# Fitting an antibody to a ridge of greasy and acidic side chains

The site on this heavy metal-binding domain-containing protein from Pseudomonadota mixes aromatic and aliphatic side chains with acidic ones. A binder must cover the greasy patches without leaving buried carboxylates short of hydrogen bonds.

Target: MNIITADTLPNNMRIKEIHGIIETTYPIEISKKGFIRGLVERNKNEHQEAYDNFVNSAKELGNGNTIYGVKISTAIGSFSNGTYLYITYYGTIATTEIIE

Starting antibody Fv: VH: EVQLLESGGGLVQPGGSLRLSCAASGFTFSDHAMNWVRQAPGKGLEWVSSINSIGDSTYYADSVKGRFTISRDNSKNTLYLQMNSLRAEDTAVYYCAGPVFERPGWVWGQGTTVTVSS VL: DIQMTQSPSSLSASVGDRVTITCRSSQRIYNQLNWYQQKPGKAPKLLIFVAKSLQSGVPSRFRGSGSETDFTLTISGLQPEDSATYYCQQAYFILLTFGGGTKVEIK

The two are predicted to dock like this:
Amino acid sequence: MNIITADTLPNNMRIKEIHGIIETTYPIEISKKGFIRGLVERNKNEHQEAYDNFVNSAKELGNGNTIYGVKISTAIGSFSNGTYLYITYYGTIATTEIIE
Amino acid sequence: EVQLLESGGGLVQPGGSLRLSCAASGFTFSDHAMNWVRQAPGKGLEWVSSINSIGDSTYYADSVKGRFTISRDNSKNTLYLQMNSLRAEDTAVYYCAGPVFERPGWVWGQGTTVTVSS
Amino acid sequence: DIQMTQSPSSLSASVGDRVTITCRSSQRIYNQLNWYQQKPGKAPKLLIFVAKSLQSGVPSRFRGSGSETDFTLTISGLQPEDSATYYCQQAYFILLTFGGGTKVEIK
Repeated sequence: MNIITADTLPNNMRIKEIHGIIETTYPIEISKKGFIRGLVERNKNEHQEAYDNFVNSAKELGNGNTIYGVKISTAIGSFSNGTYLYITYYGTIATTEIIE
Repeated sequence: EVQLLESGGGLVQPGGSLRLSCAASGFTFSDHAMNWVRQAPGKGLEWVSSINSIGDSTYYADSVKGRFTISRDNSKNTLYLQMNSLRAEDTAVYYCAGPVFERPGWVWGQGTTVTVSS
Repeated sequence: DIQMTQSPSSLSASVGDRVTITCRSSQRIYNQLNWYQQKPGKAPKLLIFVAKSLQSGVPSRFRGSGSETDFTLTISGLQPEDSATYYCQQAYFILLTFGGGTKVEIK
């Protein structure tokens, strides 16, 4: 699965078919109050989980080999005994080929 | 208070069509993905369809793909399910459900009953 | 499609018993698993989110555990009002799936 943040492809690739838009939102527990700093500063694996959620969801759909124009946004949600960071990935899923 | 209220269920013949609605209140509807889930009589929960917050990304279970269309109108805080080419196996209670911003997991409406029978 | 295998499909237990329900995913879902309770004629109600977090207002006798592919819902000290059907739901993959459900009955 090719993942490209740019809105255009490299010169050696072309789009065969656009399959639509994929969006995923992944919740990361920042922690129950008092541990937010430690979790955010040290836990890069949870950011990888959000990325993997996006890529694996695209693979599950099974209709493309590339996601391009990828955007990332975040939001914080709080509730009575904890706080969540929501990571949203958004992009265009397509089938691309290498130009030889 | 978060509320989801489904409507539009009823009795319909095979091959017919029906449009379900879900009125949302108590949260910023336009910030959230939404889902339809159904439950046939005496059976478990089956995810049917999802739509993202702005409505430009939609997903369907294989059992309904090509026959059902999910949509939303964020100006009316309303989720829709257009059901075409209905079959007896589509008979179920249909729930509107979705995440709220505060924490993971879904809130659910009370459901609307669809019966597909000759 | 990711499959969620939930067991047992039903059980019968006495008030005060410890009840265990398992849910297994066919693929890794990290902690992205929710548990719902459904009583007859009612909508499902969230019990536990992200494997272990207890929803507000849910009694502490409910506990979620597990990660990756193997998850457990435990009821310690079963009460009459816990008679219901319980569902796990994976929330990792975009094509969402539920477990088959576990009906809990009081003897």

All structures and outcomes here are computed, not measured. Binder residues are marked VH or VL, and unmarked residues are the target's. Numbering is sequential along each chain. Each design edits the best one so far, called the parent.

## 1. VH N52R and VH W106L

Problem: VH N52 hydrogen-bonds to E23, while VH W106 has no consistent contact. Are these edits bad news for binding?

Solution: Yes, predicted binding is far weaker, with no reliable pose. Arginine could pair with E23 but may not fit, or the tryptophan may support its loop.

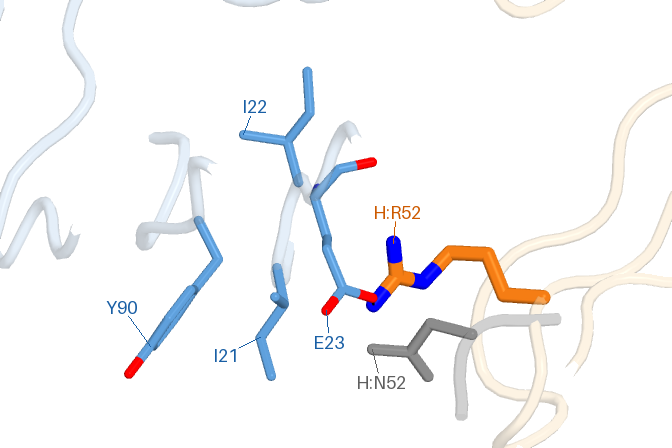
VH N52R with I21, I22, E23 and Y90 (old side chain gray, new orange, target blue). Each close-up shows one of several predicted models, with close polar atoms joined by dashes; the text counts only contacts that most of the models share.

## 2. VH P99M and VH R103E

Problem: VH P99 makes no lasting contact. VH R103 rests on F79, and its backbone bonds to Y86. What happens to binding?

Solution: Predicted binding strengthens, and this becomes the parent. VH M99 lies against T25, P27 and Y86, while VH E103 only grazes F79 and Y86. Methionine plausibly fills a hydrophobic gap, though neither edit is tested alone.

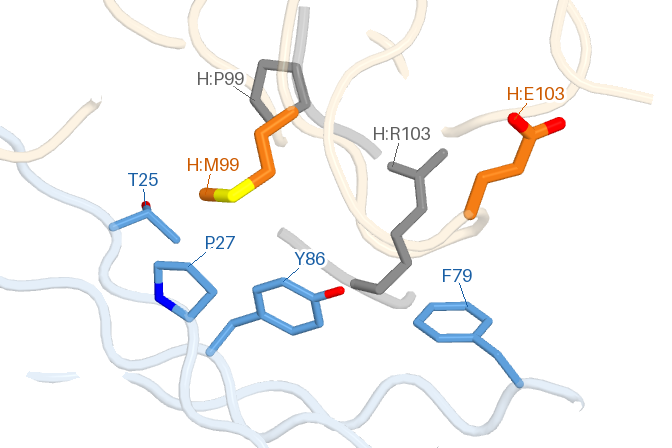
VH R103E and VH P99M with T25, P27, F79 and Y86, the old binder overlaid on the new pose.

## 3. VH M99Q and VL Q32N

Problem: VH M99 covers T25, P27 and Y86. VL Q32 meets Y26 and P27, bonding to the latter's backbone. Is binding unaffected?

Solution: No, predicted binding drops sharply, and the pose is uncertain. Glutamine may be too polar for methionine's patch, and asparagine too short for the backbone bond.

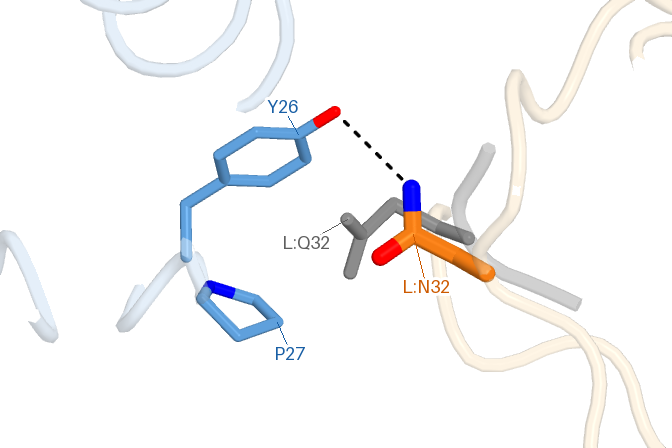
VL Q32N with Y26 and P27.

## 4. VH P104D and VL I94S

Problem: VH P104 touches F79 and Y84. VL I94 contacts I22, T24 and S57, and its backbone bonds to E60. Does this design lose affinity?

Solution: Yes, much predicted affinity is lost, and no dependable pose emerges. Both edits put polar groups at packing positions, which probably suits them poorly.

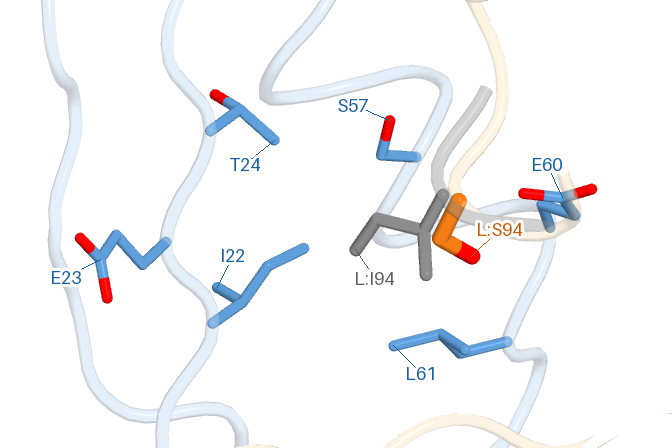
VL I94S overlaid on the parent's pose, with I22, T24, S57, E60 and L61.

## 5. VH S53L and VH F101G

Problem: VH S53 hydrogen-bonds to E23, and VH F101 covers T25, A75 and Y86. Is affinity enhanced over the parent?

Solution: No, predicted affinity is diminished. VH L53 merely brushes E23, VH G101 skims F79, and VH M99 leaves T25 and P27. Losing the hydroxyl, the ring or both probably explains it.

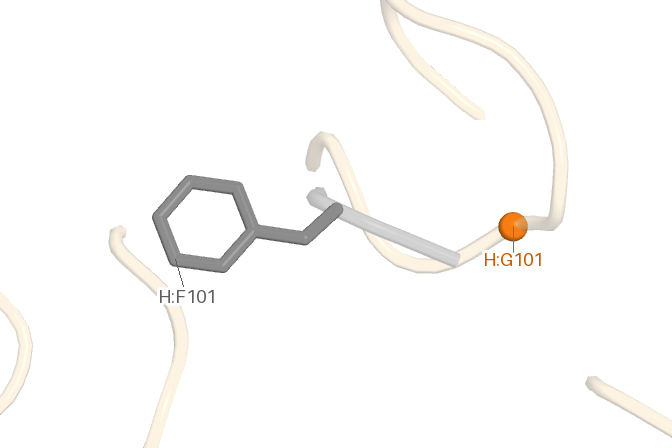
VH F101G, with the old binder overlaid on the new pose.

## 6. VH S53D and VL N31Q

Problem: VH S53 bonds to E23, while VL N31 grazes Y26 and E49. Is this pair bad news?

Solution: Yes, modelled binding is much weaker. VL Q31 keeps the same faint contacts, but VH D53 sets a negative charge beside E23, making repulsion the likely cause.

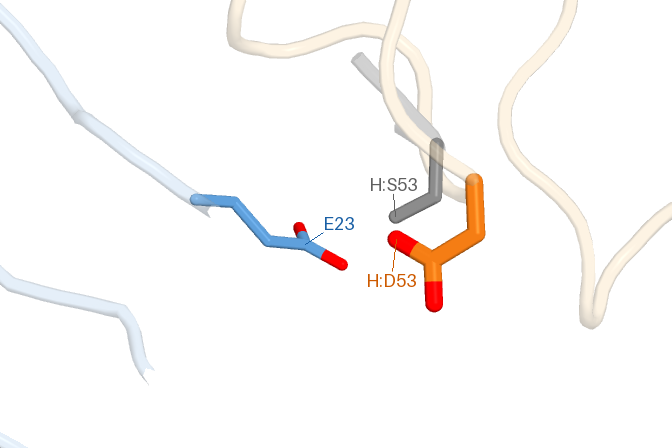
VH S53D with E23.

## 7. VL V50Y and VL S56Y

Problem: VL V50 lightly touches P27 and Y84, as VL S56 does S80 and N81. What do two tyrosines do to binding?

Solution: Predicted binding weakens. VL Y50 settles against P27 and Y84, and VL Y56 grazes S80. The added bulk may displace neighbors, since VL Q32 loses its bond to P27 and VL S53 its bond to E29.

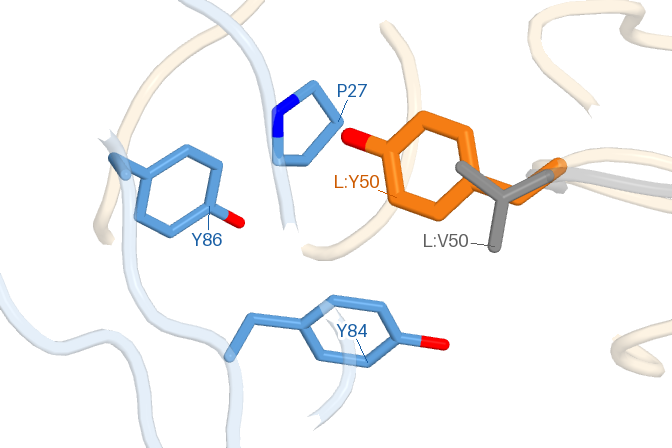
VL V50Y with P27, Y84 and Y86.

## 8. VH D56S and VL Q55L

Problem: VH D56 leans on I21, and VL Q55 brushes N81. Would binding stay the same?

Solution: No, predicted binding rises, giving a new parent. VH S56 and VL L55 scarcely reach those same partners, so contacts do not explain the gain. Removing a charge beside nonpolar I21 may help.

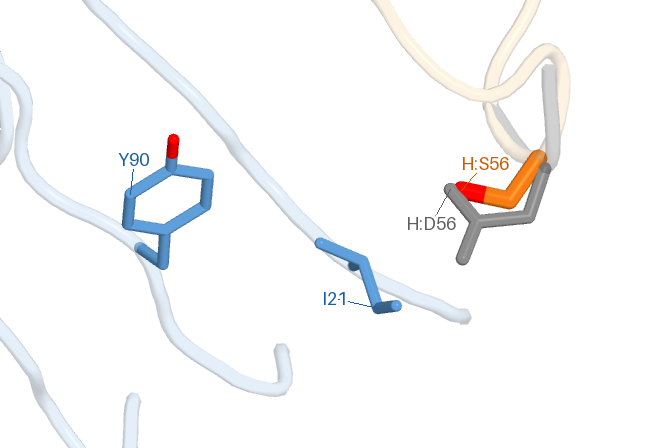
VH D56S with I21 and Y90.

## 9. VH S56F and VH P104V

Problem: VH S56 skims I21, and VH P104 rests on F79. Is affinity lost?

Solution: Yes, predicted affinity falls, although VH F56 packs against I21 and VH V104 against F79 and Y84. Proline's restraint on the loop may matter more than extra contact.

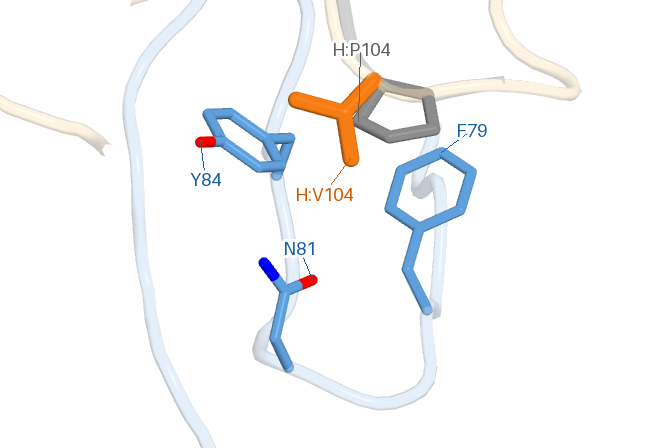
VH P104V with F79, N81 and Y84.

## 10. VH S53A and VH S57D

Problem: VH S53 bonds to E23, and VH S57 to the backbone of I21. Does affinity improve?

Solution: No, computed affinity falls steeply. VH D57 keeps the backbone bond and packs against I21, but VH A53 hardly reaches E23. The missing hydroxyl and the added acid are both plausible causes.

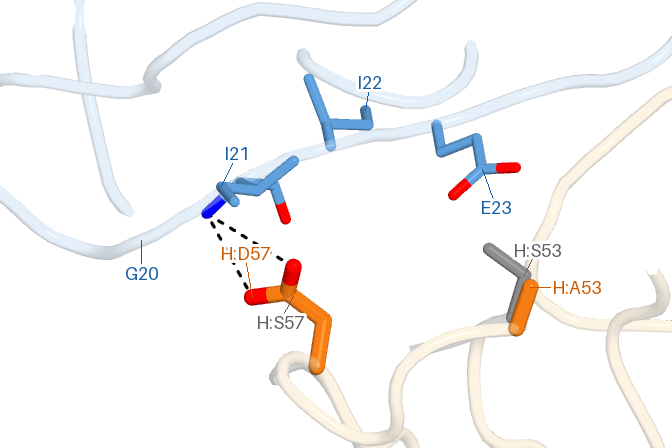
VH S57D and VH S53A with G20, I21, I22 and E23.

## 11. VL F49E and VL S53D

Problem: Framework residue VL F49 covers P27 and Y84, and VL S53 bonds to E29. Are these edits bad news?

Solution: Yes, predicted binding is far weaker, with no trustworthy pose. One acid probably spoils ring packing, while the other may repel E29.

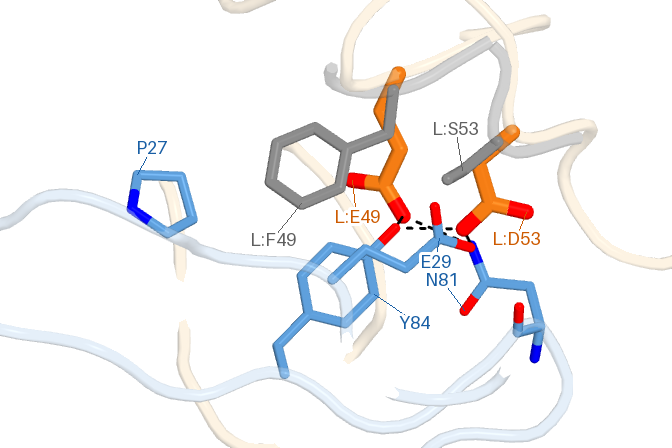
VL S53D and VL F49E with P27, E29, N81 and Y84.

## 12. VH E103D and VL S56K

Problem: VH E103 grazes F79 and Y86, and VL S56 now bonds to S80. What is the consequence for binding?

Solution: Modelled binding weakens. VH D103 only brushes F79, and VL K56 skims S80 and N81. Losing the serine's bond may contribute, as may shortening the acid.

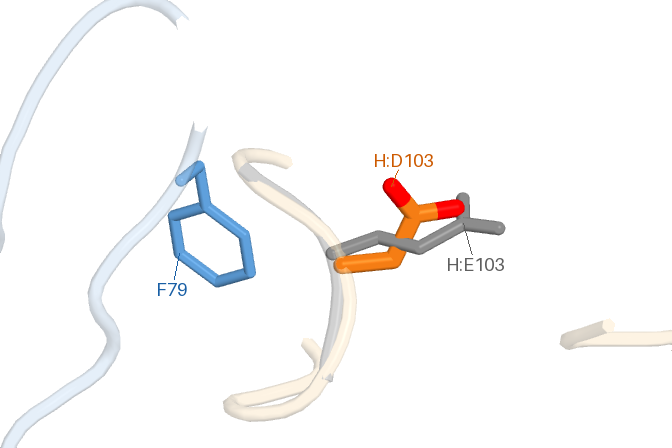
VH E103D with F79.

## 13. VH S53A and VL Q32L

Problem: VH S53 bonds to E23. VL Q32 lies against Y26 and P27, bonding to the proline's backbone. Is binding unaffected?

Solution: No, predicted binding drops greatly. VL L32 keeps the packing and VH A53 grazes E23, but neither side chain can hydrogen-bond, which probably accounts for the loss.

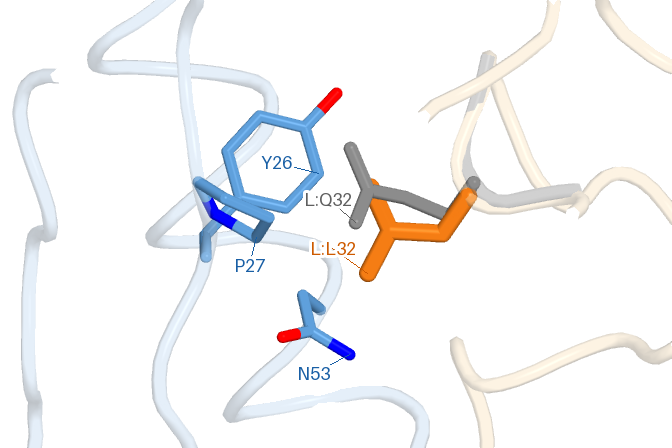
VL Q32L with Y26, P27 and N53.

## 14. VH Y59F and VL Y92S

Problem: VH Y59 touches L61. VL Y92 packs against Y26 and N53 and bonds to D52, N53 and N56. Does this design lose affinity?

Solution: No, predicted affinity is roughly preserved, though the parent stays. VH F59 still meets L61, and VL S92 bonds to N53. The tyrosines' other interactions seem dispensable, unless the edits offset each other.

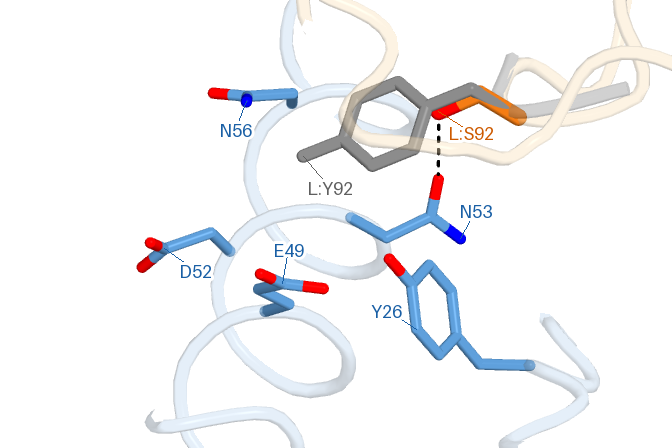
VL Y92S with Y26, E49, D52, N53 and N56.

## 15. VH D31N and VL Y30K

Problem: VH D31 has no persistent contact. VL Y30 lies against E49 and D52, bonding to the latter. Is affinity enhanced?

Solution: Yes, predicted affinity rises, and both edits are kept. VH N31 still lacks a partner, and VL K30 only brushes Y26. Both edits make the binder more positive, which may suit this acidic surface.

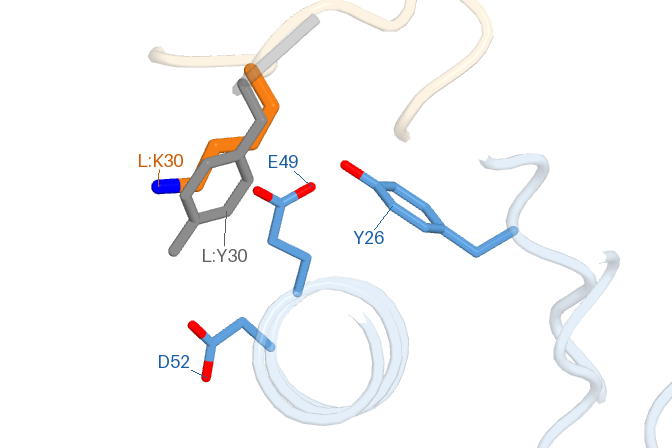
VL Y30K with Y26, E49 and D52.

## 16. VL S53T and VL I94V

Problem: VL S53 bonds to E29, and VL I94 sits against I22, T24 and S57. Are these edits bad news?

Solution: Yes, predicted binding weakens. VL T53 bonds to E29 and Y84, but VL V94 shifts to L61, and VL Q32 loses its bond to P27. Valine may be too short for isoleucine's niche.

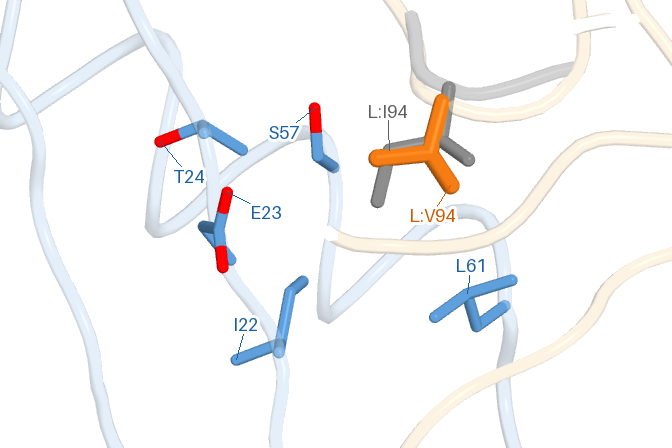
VL I94V with I22, T24, S57 and L61.

## What the predictions favor

Design 15 is the best, with far stronger predicted binding than the start. It carries VH D31N, VH D56S, VH P99M, VH R103E, VL Y30K and VL Q55L.

Final sequence: VH: EVQLLESGGGLVQPGGSLRLSCAASGFTFSNHAMNWVRQAPGKGLEWVSSINSIGSSTYYADSVKGRFTISRDNSKNTLYLQMNSLRAEDTAVYYCAGMVFEEPGWVWGQGTTVTVSS VL: DIQMTQSPSSLSASVGDRVTITCRSSQRIKNQLNWYQQKPGKAPKLLIFVAKSLLSGVPSRFRGSGSETDFTLTISGLQPEDSATYYCQQAYFILLTFGGGTKVEIK

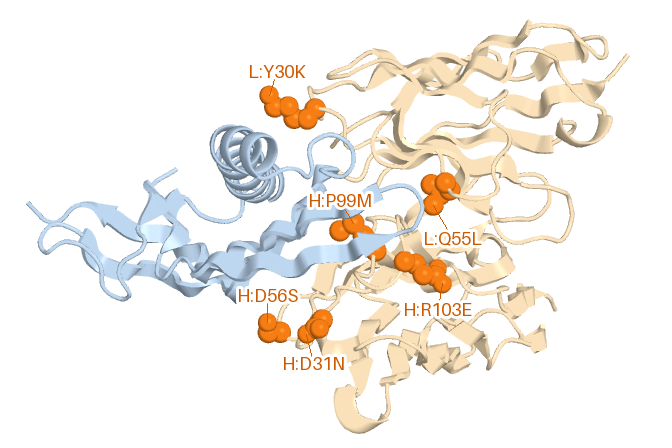
The final complex, with the target pale blue, the binder pale orange and changed side chains as orange spheres.

Because the edits come in pairs, each position's role is an inference. The predictions favor hydrophobic cover over the target's strands: VH M99 and VH F101 on T25 and Y86, VH P104 on F79, VL F49 on P27 and Y84, and VL I94 on I22 and T24.

They also favor neutral hydrogen-bond donors of suitable length: VH S53 for E23, VL S53 for E29, and VL Q32 for the P27 backbone. At the rim, they lean toward less negative charge and a small side chain at VH 56.

Designs fare worse in prediction when they put acids beside E23 or E29, shrink the hydrophobic anchors or make them polar, or add bulk at the expense of existing hydrogen bonds.